Researcher: The target is the polymerase beta domain protein region protein from the Patescibacteria group.

Target sequence: MTKSDSLIKSLVAKITDYKPEKVIVFGSLVKGTWSKDSDIDLAIIKKTNQPFYRRAADVRKMLRSRIPLDVFVFTPKEYEEAKKTNELVAEIDRTGRIVYGSAS

Starting antibody Fv, numbered sequentially along each chain: VH: QVQLQQPGAELVRPGASVKLSCKASGYTSNLDSVNWFKQRPDQGLEWIGRILYFKGRKHYNQKFKDKAILTVDRSSSTAYMQLSSLTSEDSAVYYCTRPTLFGIPLIDLPYWGQGTSVTVSS VL: DVVMTQTPLSLPVSLGDQASISCRSSQTLLNDYGEILLHWYLQKPGQSPKLLIYKASNRASGVPDRFSGSGSGTDFTLKISRVEAEDLGVYFCSQSKGTPITFGGGTKLEIK

This is the structural model for those sequences.
Amino acid sequence: MTKSDSLIKSLVAKITDYKPEKVIVFGSLVKGTWSKDSDIDLAIIKKTNQPFYRRAADVRKMLRSRIPLDVFVFTPKEYEEAKKTNELVAEIDRTGRIVYGSAS
Amino acid sequence: QVQLQQPGAELVRPGASVKLSCKASGYTSNLDSVNWFKQRPDQGLEWIGRILYFKGRKHYNQKFKDKAILTVDRSSSTAYMQLSSLTSEDSAVYYCTRPTLFGIPLIDLPYWGQGTSVTVSS
Amino acid sequence: DVVMTQTPLSLPVSLGDQASISCRSSQTLLNDYGEILLHWYLQKPGQSPKLLIYKASNRASGVPDRFSGSGSGTDFTLKISRVEAEDLGVYFCSQSKGTPITFGGGTKLEIK
């Protein structure tokens, strides 16, 4: 098990109390170019009534990661719409690794 | 509500460079991008390129790749476009634009700055 | 590049008339998700362009229902059912499927 796989498992273990539908890792961690200077890039699918701009802060507090996190939290409906039109979300959907929840 | 603020006018000399700013006054995120357009009088709009706040990823129209440099400063919610080696052909209005926020199609461009009029004059 | 061809270049109308503007693309604007990446803008004198219609037929927020868009594939139409004075200006179609993003040459809507 690589150091990145152990790190991902640790993050997933902490995030289960948030009760996400799905957690996707993307960026350098998936491409095998991750280094100690890299962020960890997470996309989280979660049913919520929270405004988009507040969701990431709750996740960051829960994870308390020492490594910088780029966290995006989408509702299922938001994710399905965004992957059709947003170039970053489309990339996440094509190349990201699902680390929690079922593949769709 | 997002508003994009651009300086109204820039007067510059031929051969110089100018750095145009585009400041957002609302919510921004790494999902956002800023597109830049050129419009000369009585002419259509030309897309110069776009830049994503996410890691500053850039996409240029090949016509402008040696003319324009796009950057972002997420901490100030400001996008920049530097134009170099200015000639009279660069005299135009330059617009920054931003797609709708996440959850609405981001391929349409509902938010436009008021434009910066660049005049290249000796 | 995707070429966008608008007709007519100038459209003189009387207030209350119906107006119709055509836009044709050199390639299909339908993407793999079934979205039509064709948009309409109005630029009034001295102002920046303003989004009217996105994805061929969807009115942007605050756009009156007298504006409607239609079409598919490569042929698109913007209609104004009853022209009002505030509708005057230059209309552009735009595609965002291909890179670079490209615009039609514009249609000037003006009073006879």

Modeller: All structures and outcomes here come from computed predictions, not from measurements.

Researcher: What does heavy F54H/P105Q with light Y33W do? Heavy F54 rests against target F26, D41, D70, F72 and L88, heavy P105 against target T85, and light Y33 against target K84.

Modeller: Predicted binding is weaker. Heavy H54 hydrogen-bonds to target D70 but keeps only L88 of its packing partners. Heavy Q105 just grazes target T85, while light W33 still meets target K84. Lost aromatic packing may matter, though no change is isolated.

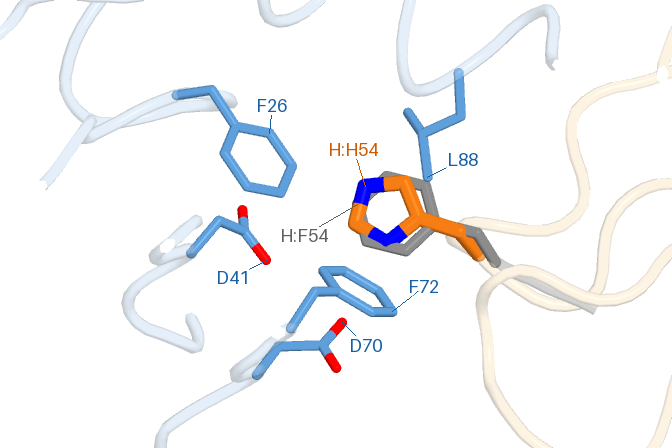
Heavy F54H beside target F26, D41, D70, F72 and L88, with the old side chain gray, the new one orange and target residues blue. In every panel, a dashed line is a polar contact in that particular model; the text goes by what most predictions agree on, which may be fewer bonds.

Researcher: And heavy Y27N/L31V/H59Y? Y27 touches target F52 and Y53, and H59 hydrogen-bonds to target E87. L31 contacts target F52, F72, F74 and L88, with a backbone hydrogen bond to N86.

Modeller: This is predicted to be damaging. Heavy N27 touches only target Y53, V31 retains only target F72 and the backbone bond, and Y59 leans on target E87 without bonding. The smaller side chains probably leave the target's aromatic patch less covered.

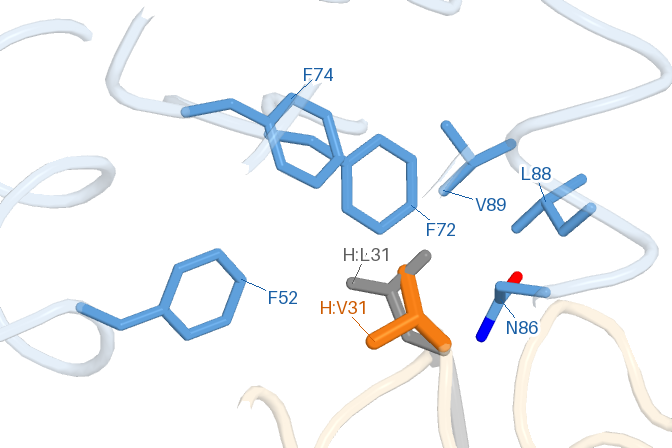
Heavy L31V with target F52, F72, F74, N86, L88 and V89.

Researcher: What about heavy L31Y alone, at that same hydrophobic patch?

Modeller: It is predicted to weaken binding. Tyrosine keeps leucine's packing partners but loses the backbone bond to target N86, perhaps because its bulk displaces the loop.

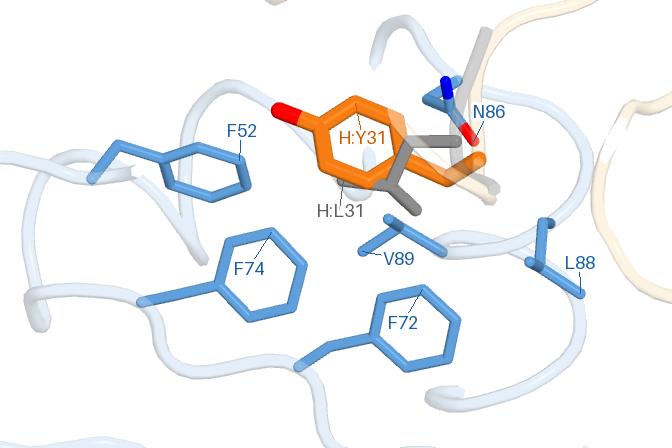
Heavy L31Y with target F52, F72, F74, N86, L88 and V89.

Researcher: How does heavy S29T with light N31L/Y33L fare? Heavy S29 grazes target F52; light N31 brushes target K84, and light Y33 lies against it.

Modeller: There is a predicted loss. Heavy T29 and light L31 make no lasting contact, and light L33 scarcely reaches target K84. Light E35 also nears target E81, so repulsion and thinner packing could both contribute.

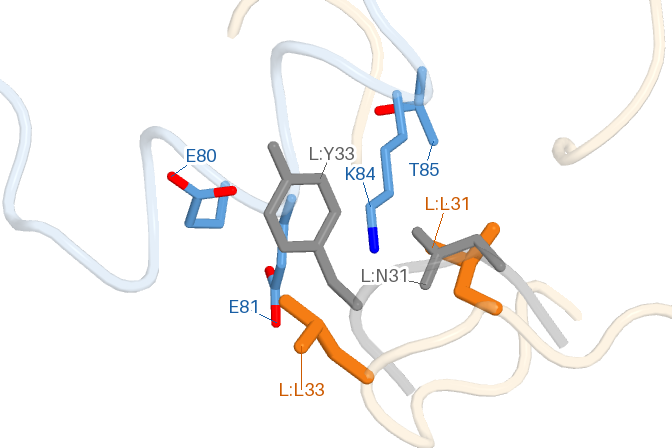
Light N31L/Y33L near target E80, E81, K84 and T85, with the old binder overlaid on the new pose.

Researcher: What happens with light S96G, in CDR-L3, where serine has no regular target partner?

Modeller: It is predicted to be harmless. Glycine has no partner either, and the parent sequence stays.

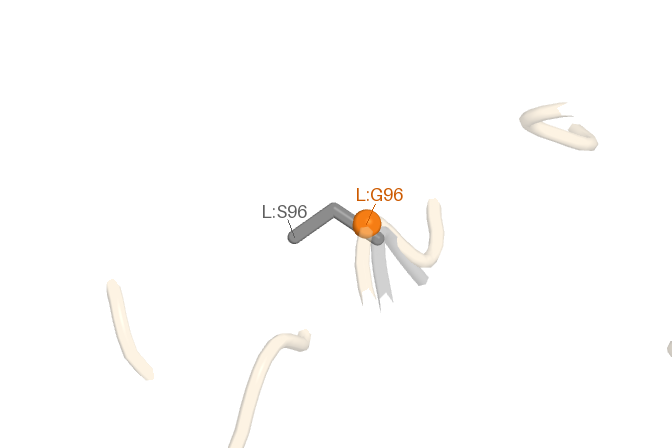
Light S96G, with no target residue close enough to draw.

Researcher: And heavy Y53P? That CDR-H2 tyrosine also sits clear of the target.

Modeller: Predicted binding is about the same, so it is not adopted. Proline stays clear too, although heavy L52 shifts from target E87 to L88 and heavy K55 gains a salt bridge to target D70.

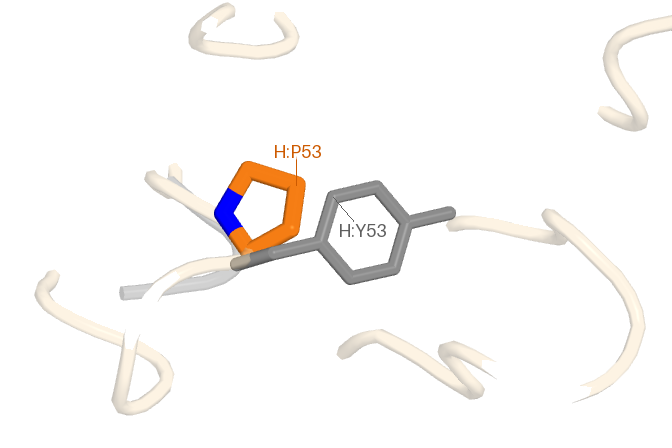
Heavy Y53P, with no target residue in drawing range.

Researcher: What about heavy S29Y/N30I/L31K? S29 skims target F52, N30 touches target F72, and L31 fills the hydrophobic patch.

Modeller: The predicted loss is large, and no reliable bound arrangement emerges. Placing charged lysine among hydrophobic residues is a plausible cause, but the other changes may share responsibility.

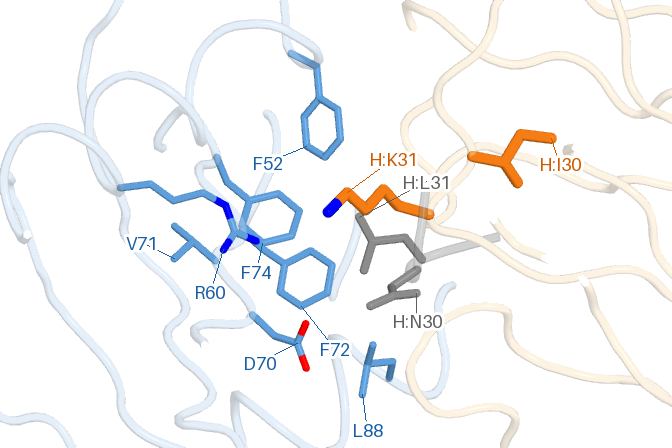
Heavy N30I/L31K with target F52, R60, D70, V71, F72, F74 and L88.

Researcher: How does heavy F54M do, replacing the ring beside target F26, F72 and L88?

Modeller: It is predicted to be very harmful, leaving the placement too uncertain to read contacts. Methionine is hydrophobic but flexible; together with the histidine variant, this suggests the site prefers a flat, nonpolar ring.

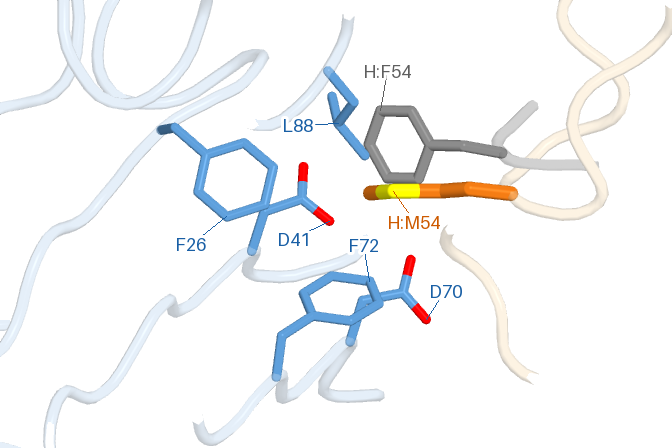
Heavy F54M with target F26, D41, D70, F72 and L88.

Researcher: What about heavy Y53P/L106P/I107V? Y53 has no partner, while in CDR-H3, L106 touches target N86 and I107 touches target T85.

Modeller: This is predicted to be advantageous and becomes the parent sequence. Heavy P106 meets target T85, while V107 and P53 have no partner. Heavy D32 gains a hydrogen bond to target N86, and heavy F102 a backbone bond to target T85, though heavy N30 and L31 lose some packing. Since Y53P alone is neutral, a reshaped CDR-H3 probably contributes.

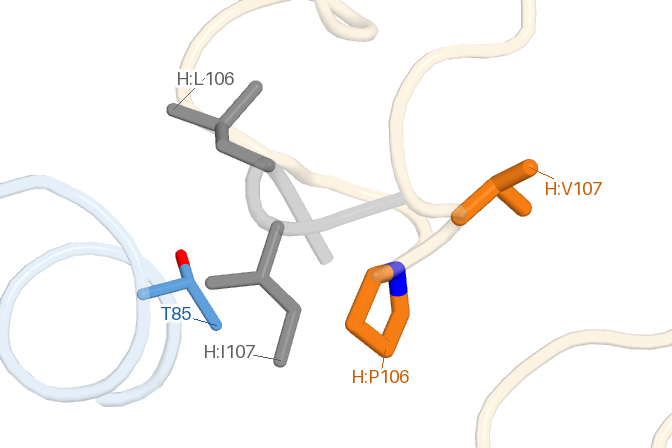
Heavy L106P/I107V near target T85, with the old binder overlaid on the new pose.

Researcher: And heavy L52Y? In this parent sequence, the leucine touches target L88.

Modeller: Predicted binding is stronger, and the change is carried forward. Tyrosine spans target E87 and L88, heavy R57 now reaches target L88, and heavy H59 hydrogen-bonds to target E87. A ring with a polar tip seems suited to these adjoining acidic and hydrophobic residues.

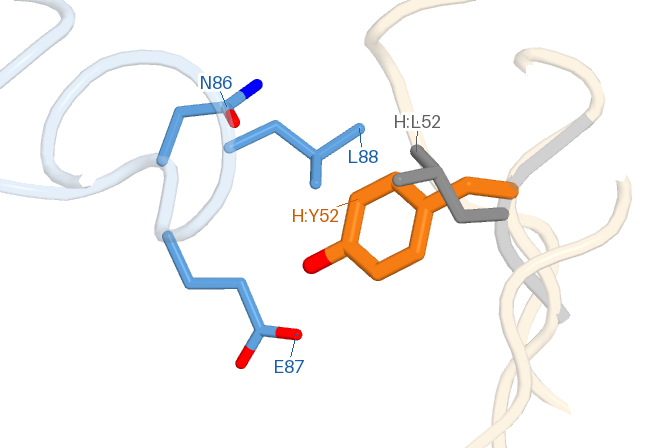
Heavy L52Y with target N86, E87 and L88.

Researcher: What does heavy V34M do, at a CDR-H1 position away from the target?

Modeller: It is predicted to be tolerated, without benefit, and is not kept. Methionine also stays out of contact.

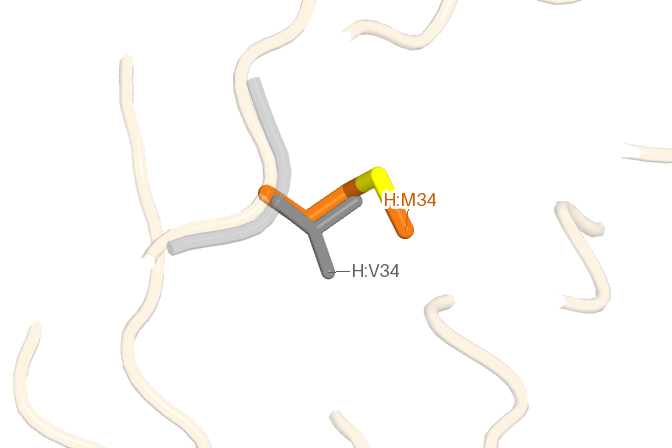
Heavy V34M, with no target residue near enough to show.

Researcher: How about heavy S29V? The serine now brushes target F72.

Modeller: That is predicted to be harmful. Valine gains packing against target F52, so the contacts do not explain the result.

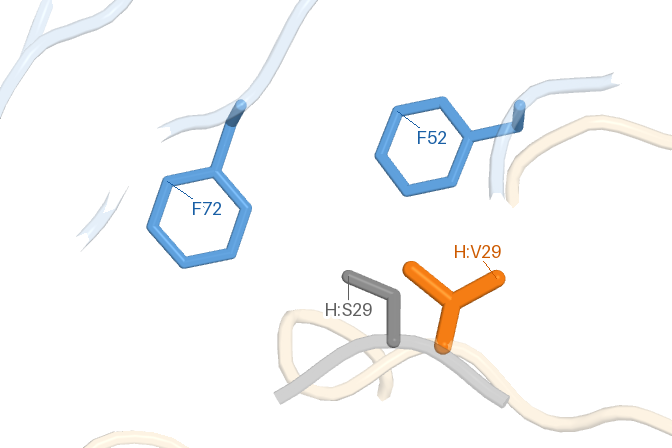
Heavy S29V with target F52 and F72.

Researcher: And heavy F102G, where the ring only skims target F52 in this parent sequence?

Modeller: Predicted binding is far weaker. Glycine touches nothing consistently, and heavy D32 loses its bond to target N86, although light E35 gains a salt bridge to target K84. So light a contact hardly explains the loss; the ring may support the loop's shape.

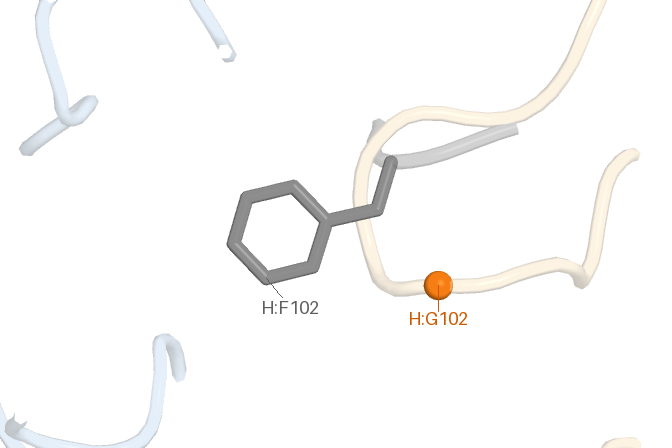
Heavy F102G, with the old binder overlaid on the new pose and no target residue in range.

Researcher: What about heavy L31P? Leucine now contacts target F72 and L88, and its backbone bonds to N86.

Modeller: It is predicted to be severely damaging. Proline retains only target F72. Heavy Y27 loses target F52, and heavy R74 loses its salt bridge to target D70. Proline lacks a backbone NH and restricts the loop, which may disturb these neighboring contacts.

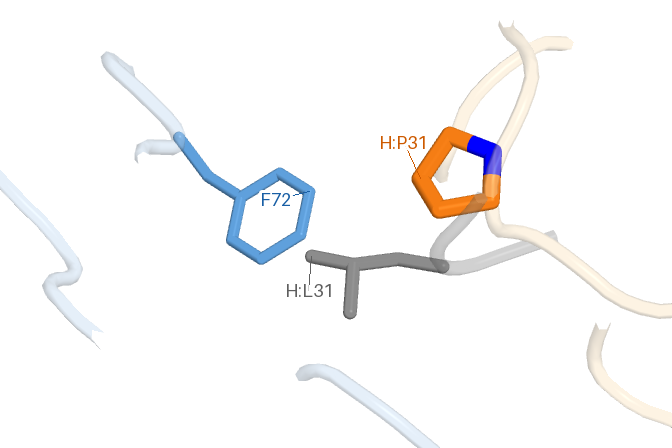
Heavy L31P with target F72.

Researcher: How does heavy D32S fare, given the aspartate's hydrogen bond to target N86?

Modeller: Predicted binding is essentially unchanged, and the parent sequence stays. Serine loses the bond, which therefore appears dispensable.

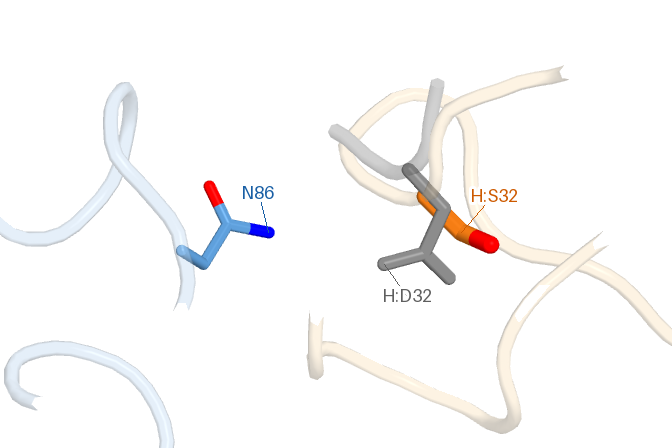
Heavy D32S with target N86.

Researcher: And light L37F, in CDR-L1, where leucine makes no persistent target contact?

Modeller: There is a predicted gain, and this becomes the parent sequence. The larger ring reaches target T85, probably adding packing where leucine falls short.

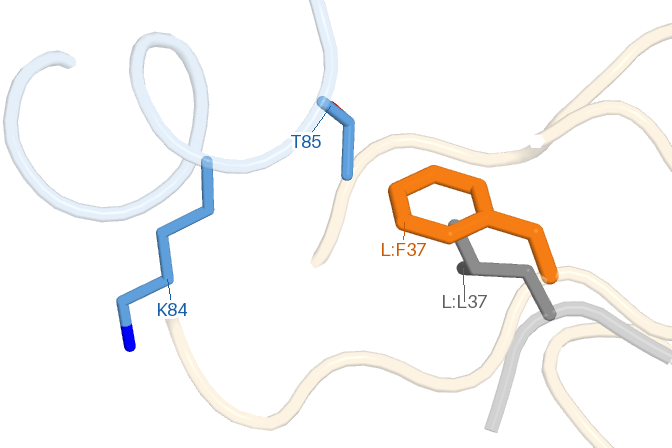
Light L37F with target K84 and T85.

Researcher: What happens with heavy T28F? The threonine lightly touches target F52.

Modeller: It is predicted to weaken binding greatly. Phenylalanine finds no partner, and the salt bridge from heavy R74 to target D70 disappears. Its bulk may disturb CDR-H1 and the nearby framework.

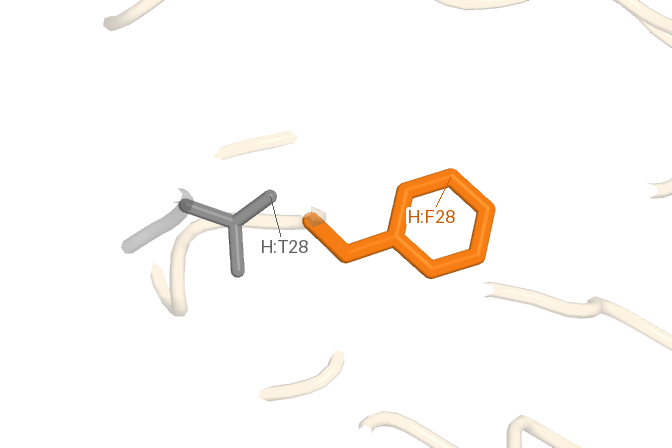
Heavy T28F, with no target residue close enough to draw.

Researcher: Which design is best overall?

Modeller: The one carrying heavy L52Y/Y53P/L106P/I107V and light L37F. Its predicted binding is far stronger than the starting antibody's, and its interface is modelled with confidence.

Final sequence: VH: QVQLQQPGAELVRPGASVKLSCKASGYTSNLDSVNWFKQRPDQGLEWIGRIYPFKGRKHYNQKFKDKAILTVDRSSSTAYMQLSSLTSEDSAVYYCTRPTLFGIPPVDLPYWGQGTSVTVSS VL: DVVMTQTPLSLPVSLGDQASISCRSSQTLLNDYGEIFLHWYLQKPGQSPKLLIYKASNRASGVPDRFSGSGSGTDFTLKISRVEAEDLGVYFCSQSKGTPITFGGGTKLEIK

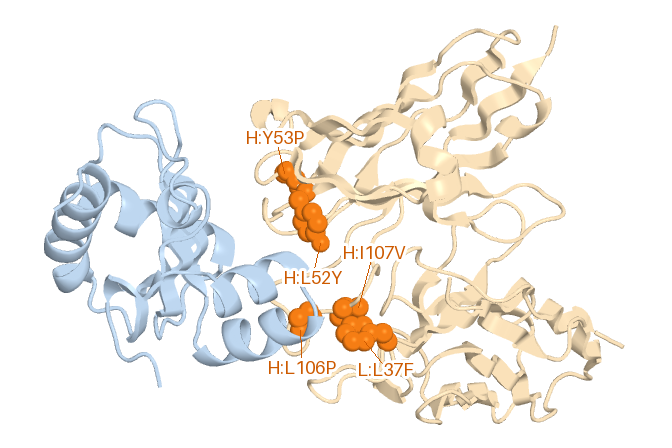
The final complex, with the target pale blue, the binder pale orange and side chains that differ from the start as orange spheres.

Researcher: What does this target want from a binder?

Modeller: The predictions favor covering its hydrophobic face, formed by F26, F52, Y53, F72, F74 and L88. That means phenylalanine at heavy 54 and 102, leucine at heavy 31 with its backbone bond to target N86, and probably tyrosine at heavy 27. Tyrosine at heavy 52 contacts target L88 and hydrogen-bonds to E87, while aromatics at light 33 and 37 meet target K84 and T85. Heavy P106/V107 suits CDR-H3, at least alongside P53.

The best model also matches the acidic rim with positive charges, though no variant tests them directly: heavy R50 with target E87, heavy R57 with target E91, heavy K55 with target D39, D41 and D70, and heavy R74 with target D70.

The predictions argue against replacing heavy L31 or F54, stripping the ring from heavy 102, or enlarging heavy 28 or 29, even where that adds a contact.